# Editing a minibinder against FabZ

The starting design is an 87-residue minibinder that rests its third and fourth helices, and the loop between them, against 3-hydroxyacyl-[acyl-carrier-protein] dehydratase FabZ.

The target sequence: MLDIKQIQEIIPHRPPFLLVDKIVELEDGKRAVGLKNVTINEPFFIGHFPEYPVMPGVLITEALAQVGAVAILNLEGNKGKIGFLAGLDNFRFRGQVVPGDTLMLEVEITRLKGSIGKGKATARVGDKVVAEGEIMFALSDPS

The starting design: SNYEEIDKEIAAADKEELKNRLKSEIDNLYQALKAGADLDKIEEYYIFLARIVHKNRYKMSMQDYVEFLEELFRFYPLYKAEVEKSQ

Predicted complex (target, then binder):
Amino acid sequence: MLDIKQIQEIIPHRPPFLLVDKIVELEDGKRAVGLKNVTINEPFFIGHFPEYPVMPGVLITEALAQVGAVAILNLEGNKGKIGFLAGLDNFRFRGQVVPGDTLMLEVEITRLKGSIGKGKATARVGDKVVAEGEIMFALSDPS
Amino acid sequence: SNYEEIDKEIAAADKEELKNRLKSEIDNLYQALKAGADLDKIEEYYIFLARIVHKNRYKMSMQDYVEFLEELFRFYPLYKAEVEKSQ
């Protein structure tokens, strides 16, 4: 279990681009489950859409990538590196995410070779899968 | 390569310069794929641009960041399709 202060010690993301409020399950280097409460005051609702607030799909994938980054960057050998979302594979958006939802964000690391990794990612609201697929991420040194 | 120079120029750019530069670089990426450029070099360039968008996110609006991610993620399956053809 990680609170927001502990998350900020592991990944460099900060508001408004830090999209994970808590980590509720963590297996270092293997798997993590995080959550994000989605509220009306999220900056990504500005212009998306004025009469119908809906979270952009790519930001759901960014949130999943941040959960995966916590799992990977919590390993001693990876601390201080930068992890970023580099692609999606076989990824589907199955439902909308709106203000009042709590996103449950699950990432299982399936491959980490050199600076490139892959994870099986699933986002849920309650029991409903709203997004799922494979994410590709990259690790780089800070600069 | 000149990725370090591009990185420096983008780091020095203001918000509007950054936006215009990233549009141009992503367009170049699409054109390189259409022109049949070396797929290993295209992958290298793609990863570089993904890193640059991530690194400079605080210098752009959230809407612009979303749009750049959407453009990159639209590109990635096109690149993978070309890799599969070459095998």

Every structure and every verdict on binding here comes from computation rather than experiment.

The binder's helix 3 lies along a FabZ strand at F84 and A86, while its loop meets FabZ R14, P16 and F17. Helix 4 crosses a largely hydrophobic surface that includes FabZ V58, L59 and L88. Each trial edits the working design, meaning the best so far, and is compared with it.

## The loop and its flanking helices

Is the R57→Q variant predicted to bind more tightly than the starting design? No, binding is essentially unchanged. Glutamine leans against FabZ F17 as arginine does, suggesting that this loop contact needs no positive charge. The binder keeps R57.

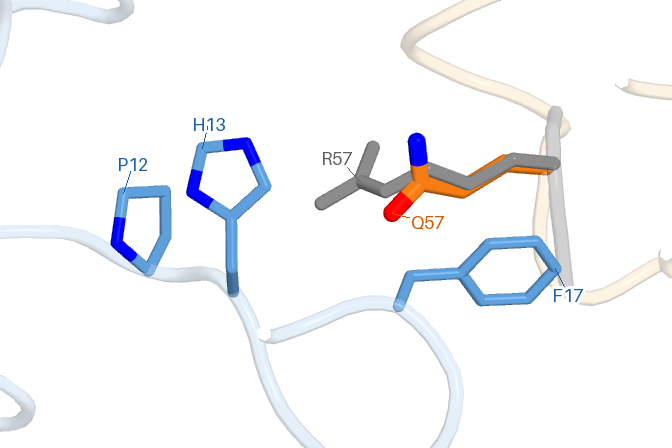
R57→Q near FabZ H13 and F17, with the old side chain gray, the new one orange and target residues blue. These views use one predicted model apiece and draw its polar contacts as dashes; a bond that most other predictions lack is treated as absent in the text.

Are R51→E and Y65→Q tolerated without loss of predicted affinity? No, affinity falls, and neither is kept. Binder E51 still touches FabZ F84 and adds a hydrogen bond to FabZ S140. On helix 4, glutamine retains FabZ F17 but loses tyrosine's packing against FabZ L59 and its hydrogen bond to FabZ E62, plausibly the costlier change.

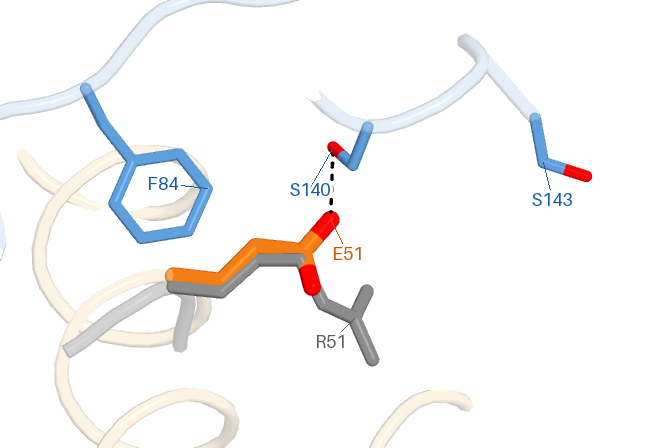
R51→E beside FabZ F84, S140 and S143.

If built, would a variant with Y46→V and Y65→K beat the working design? Probably not; it is predicted to fall far short and is dropped. Valine only grazes FabZ A86, losing tyrosine's hydrogen bond to that backbone. Lysine keeps FabZ F17 but engages neither L59 nor, despite its opposite charge, E62. Either lost ring could be responsible.

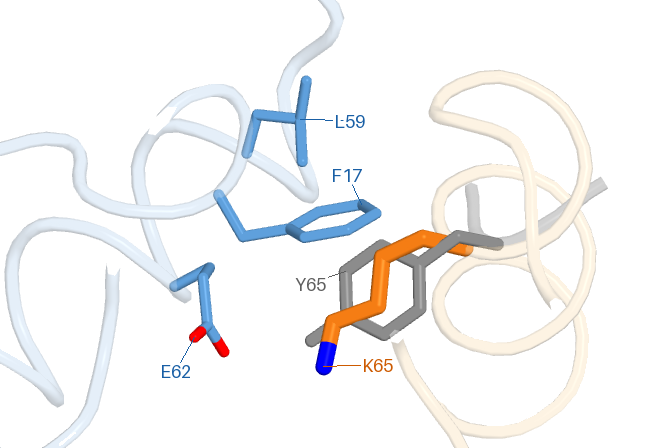
Y65→K beside FabZ F17, L59 and E62.

Do R57→M and Y65→F improve, impair or maintain binding? They are predicted to improve it, and both enter the working design. Methionine reaches FabZ H13 as well as F17. Phenylalanine keeps the packing against FabZ F17 and L59, and touches FabZ E62 without a hydrogen bond.

Binder H54 now bonds to that glutamate and leaves FabZ H13, while binder Q63 gains hydrogen bonds to the backbone of FabZ P43 and I46. Removing tyrosine's hydroxyl may free the glutamate for histidine, though neither edit can take sole credit.

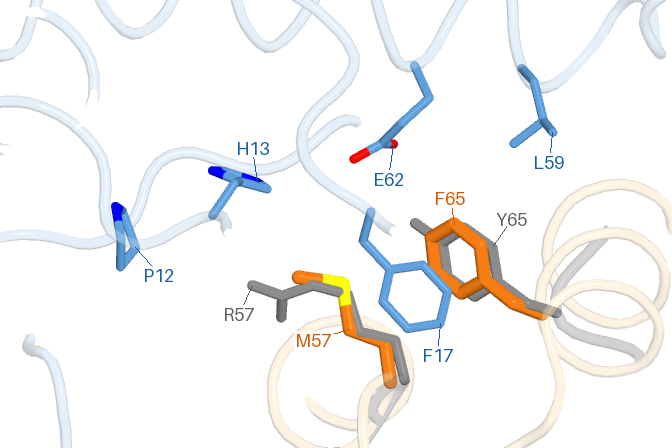
Y65→F and R57→M among FabZ H13, F17, L59 and E62.

## Between FabZ's F84 strand and V58 helix

Is the variant with A50→L and L69→I a poorer predicted binder? Yes, and it is set aside. Leucine adds FabZ A86 to alanine's contact with FabZ F84, and isoleucine stays against FabZ V58. Farther off, binder M57 loses FabZ H13 and binder Q63 loses its bond to FabZ P43, so the new shapes may shift how the binder sits.

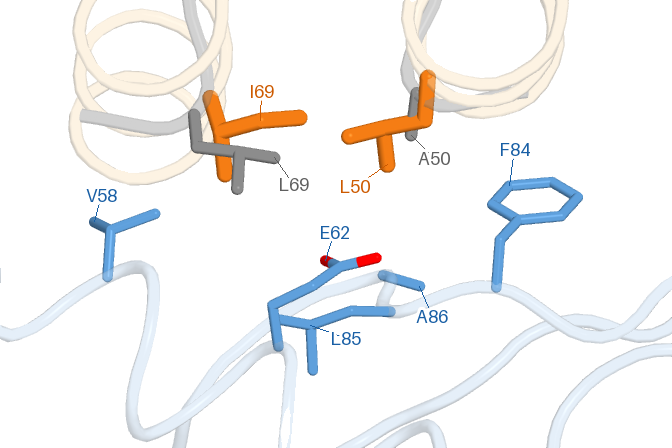
A50→L and L69→I near FabZ V58, F84 and A86.

Does R51→K make this a weaker binder? No, predicted binding is about the same, and R51 stays. Lysine preserves the charge and the contact with FabZ F84, and its added hydrogen bond to FabZ S140 brings no evident benefit.

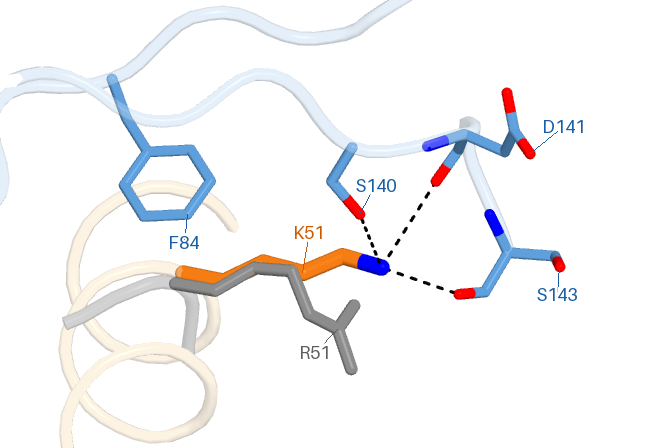
R51→K beside FabZ F84 and S140.

Do A50→F and V66→S give a tighter predicted binder than the working design? No, a weaker one, so both are dropped. Phenylalanine spreads from FabZ F84 onto L85 and A86, while binder Y46 loses its hold on that strand, perhaps crowded out. Small, polar serine only brushes FabZ V58 and L59, hydrophobic residues that valine nestles against.

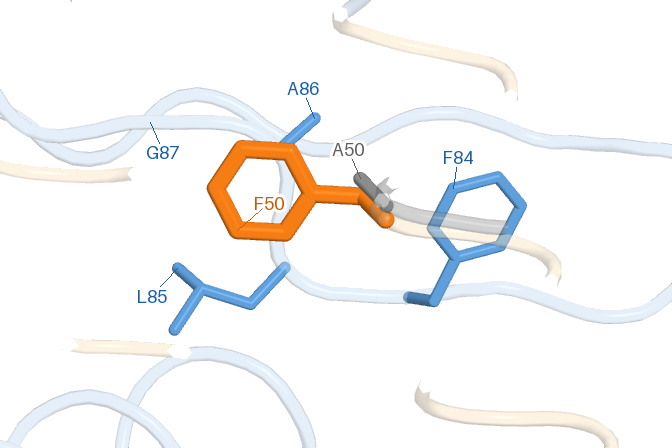
A50→F along FabZ F84, L85 and A86.

Can the binder take H54→F and L69→F without losing predicted affinity? No, the loss is large, and neither is kept. Binder F54 touches FabZ H13, I82 and F84 but cannot make histidine's hydrogen bond to FabZ E62. Binder F69 gives up leucine's contact with FabZ V58 and merely skims FabZ E62 and L85. Both a lost polar partner and excess bulk may contribute.

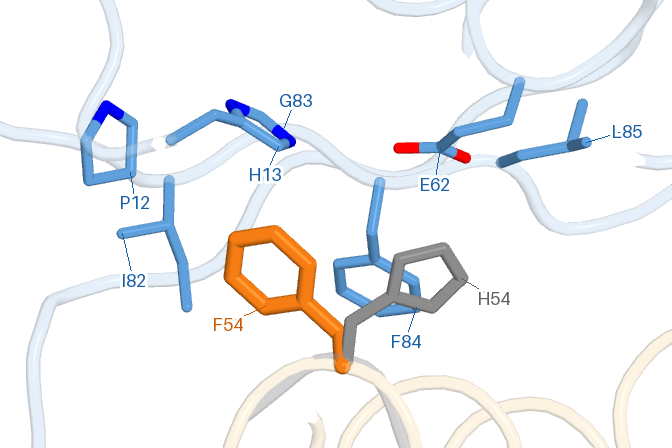
H54→F among FabZ H13, E62, I82 and F84.

Would a variant carrying L69→I and F73→Y outdo the working design? Probably not; it is expected to fall short and is discarded. Both positions keep their packing partners, and tyrosine even adds a hydrogen bond to FabZ E62, so the contacts do not explain the decline. L69→I features in both this setback and an earlier one, but never alone.

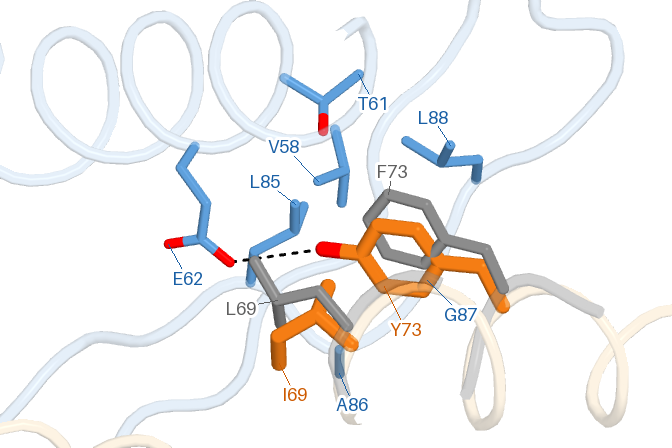
F73→Y and L69→I near FabZ V58, E62, L85 and L88.

## The rim of the interface

Should R51→E and Y76→F improve, impair or maintain binding? They are predicted to maintain it, leaving the working design as it is. Glutamate again bonds to FabZ S140, while phenylalanine keeps tyrosine's contacts with FabZ G87 and M136 and adds L88. This points to Y65→Q as the likelier problem in the earlier pairing with R51→E.

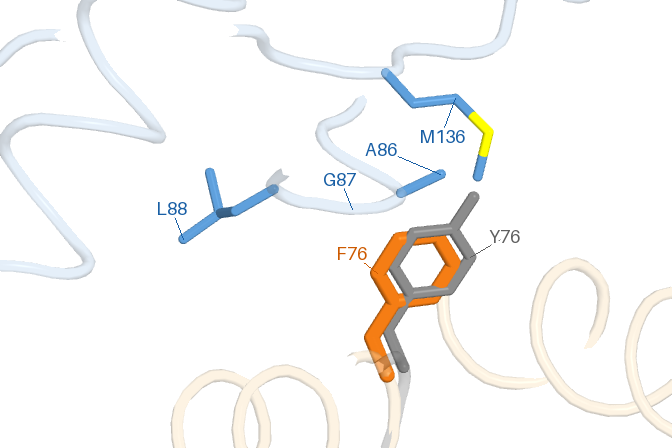
Y76→F beside FabZ G87, L88 and M136.

Is the I42→V variant a poorer binder? No, it is computed to be equivalent, and I42 stays. Neither side chain makes lasting contact with FabZ from this spot on helix 3, which probably explains why trimming a carbon matters so little.

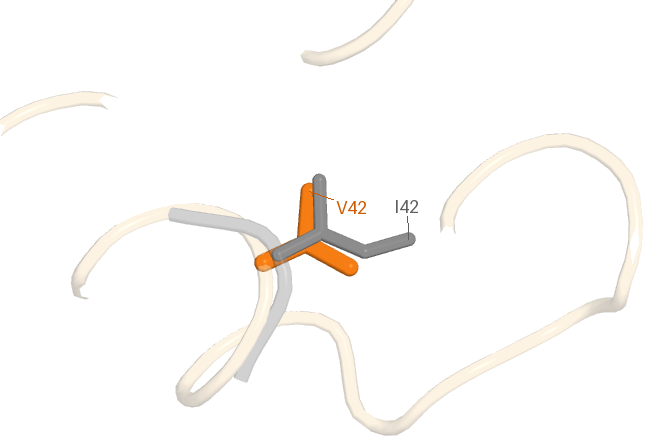
I42→V, with no FabZ residue near enough to draw.

## Around the binder's loop and along helix 4

Do H54→T and Q63→L weaken predicted binding? Yes, greatly, and both are rejected. Threonine keeps FabZ F84 but loses L85 and the hydrogen bond to FabZ E62. Leucine rests against FabZ F44 and G47, but has no side-chain amide to bond with the backbone of FabZ P43 and I46. Nonpolar contact seems a poor replacement for these bonds, though the edits cannot be separated.

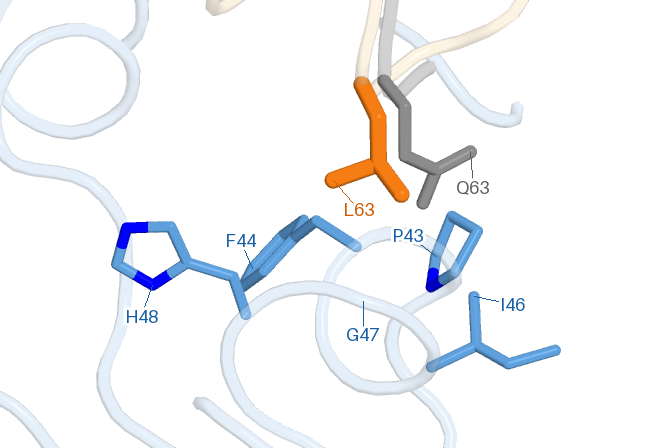
Q63→L near FabZ P43, F44, I46 and G47.

Does the variant with Y58→F and F65→W bind more tightly? No, modelled binding is weaker, and the working design stands. Binder F58 still lies against FabZ R14 and F17 but loses tyrosine's hydrogen bond to the R14 backbone. Tryptophan keeps phenylalanine's partners, yet binder M62 loses FabZ L59, possibly displaced by the larger ring.

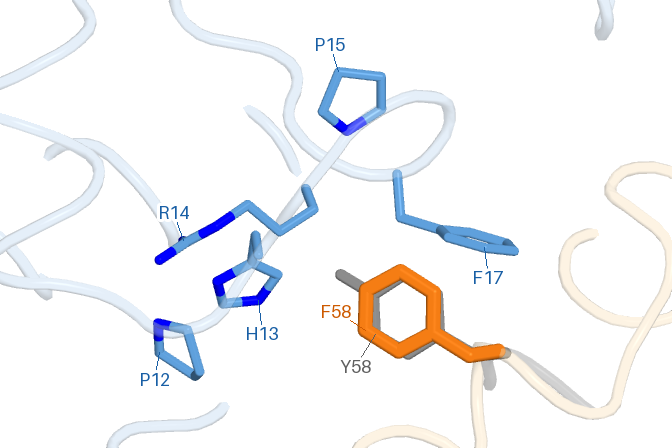
Y58→F beside FabZ R14 and F17.

Is F73→L tolerated without loss of affinity? Yes, and predicted affinity even improves, so it joins the working design. Leucine retains phenylalanine's contacts with FabZ V58, L85 and L88 and adds G87, while binder L69 now reaches FabZ L85. A smaller hydrophobic side chain may let helix 4 settle more snugly against the strand.

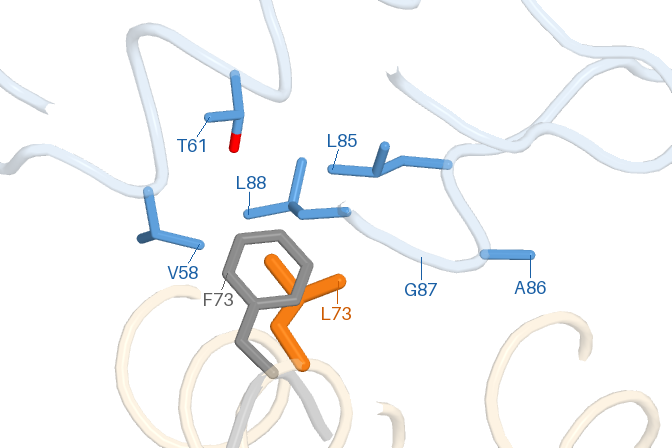
F73→L among FabZ V58, L85, G87 and L88.

Assuming the R74→E variant were built, would it beat the working design? Probably not; they are predicted to be even, and R74 remains. Neither residue steadily engages FabZ, so the charge reversal apparently has little to act on.

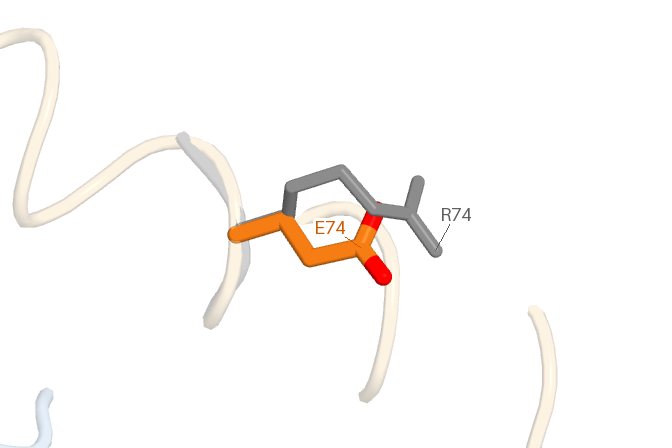
R74→E, with no target residue close enough to show.

## The edges near FabZ R14, M136 and S140

Will Y58→L and Y76→H improve, impair or maintain binding? They are expected to maintain it, and neither is adopted. Leucine stays against FabZ R14 and F17 without tyrosine's backbone hydrogen bond, and histidine keeps FabZ G87 and M136 but loses L88. That bond looks dispensable, making F65→W the stronger suspect in its pairing with Y58→F.

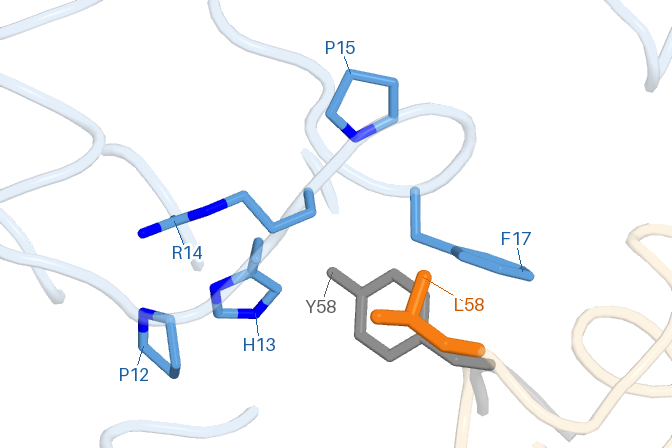
Y58→L beside FabZ R14 and F17.

Is the variant with R51→K and Y58→L a poorer binder? No, it is predicted to be equivalent, so the working design is unchanged. Leucine again keeps the packing and loses the bond to FabZ R14. Lysine retains FabZ F84, reaches I82, and bonds to FabZ S140 and the D141 backbone. These changes may offset each other, or each may matter little.

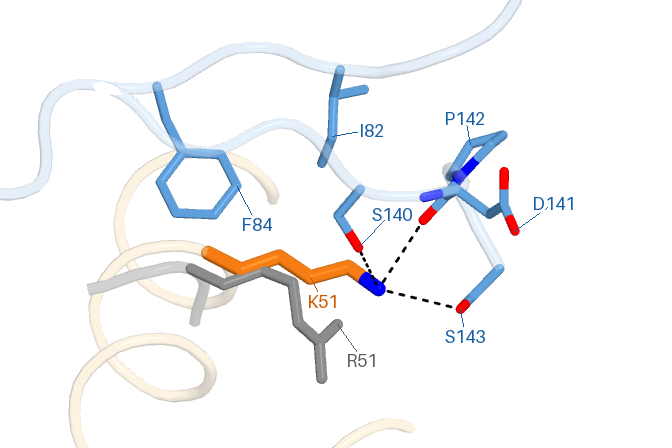
R51→K among FabZ I82, F84, S140 and D141.

## The whole interface

The best design carries R57→M, Y65→F and F73→L, and is predicted to bind far better than the start, with a confidently modelled interface.

Its sequence: SNYEEIDKEIAAADKEELKNRLKSEIDNLYQALKAGADLDKIEEYYIFLARIVHKNMYKMSMQDFVEFLEELLRFYPLYKAEVEKSQ

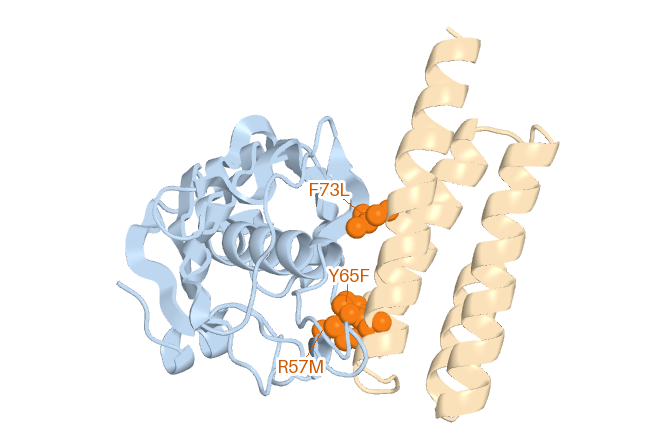
The final complex, with FabZ pale blue, the binder pale orange and side chains that differ from the start as orange spheres.

The predictions favor a hydrophobic face on the binder's helix 4, where M62, F65, V66, L69 and L73 cover FabZ F17, V58, L59, L85 and L88. Size appears to matter: leucine beats phenylalanine at binder position 73, the only gain traced to a single edit. At 65, designs with phenylalanine or tyrosine fare better than those with glutamine, lysine or tryptophan, although that evidence comes from paired edits.

Around this face, the favored design places binder M57 against FabZ H13 and F17 and keeps specific hydrogen bonds: binder H54 to FabZ E62, and binder Y46 and Q63 to the target's backbone. The salt bridge from binder K80 to FabZ D89 persists but is untested. Binder positions 42, 51, 74 and 76 appear tolerant, as does 58 of leucine.

The predictions argue against extra bulk at binder positions 50 and 69, a small polar residue at 66, and giving up the hydrogen bonds at 46, 54 and 63, again judging from paired edits. They favor well-fitted side chains over simply adding contacts.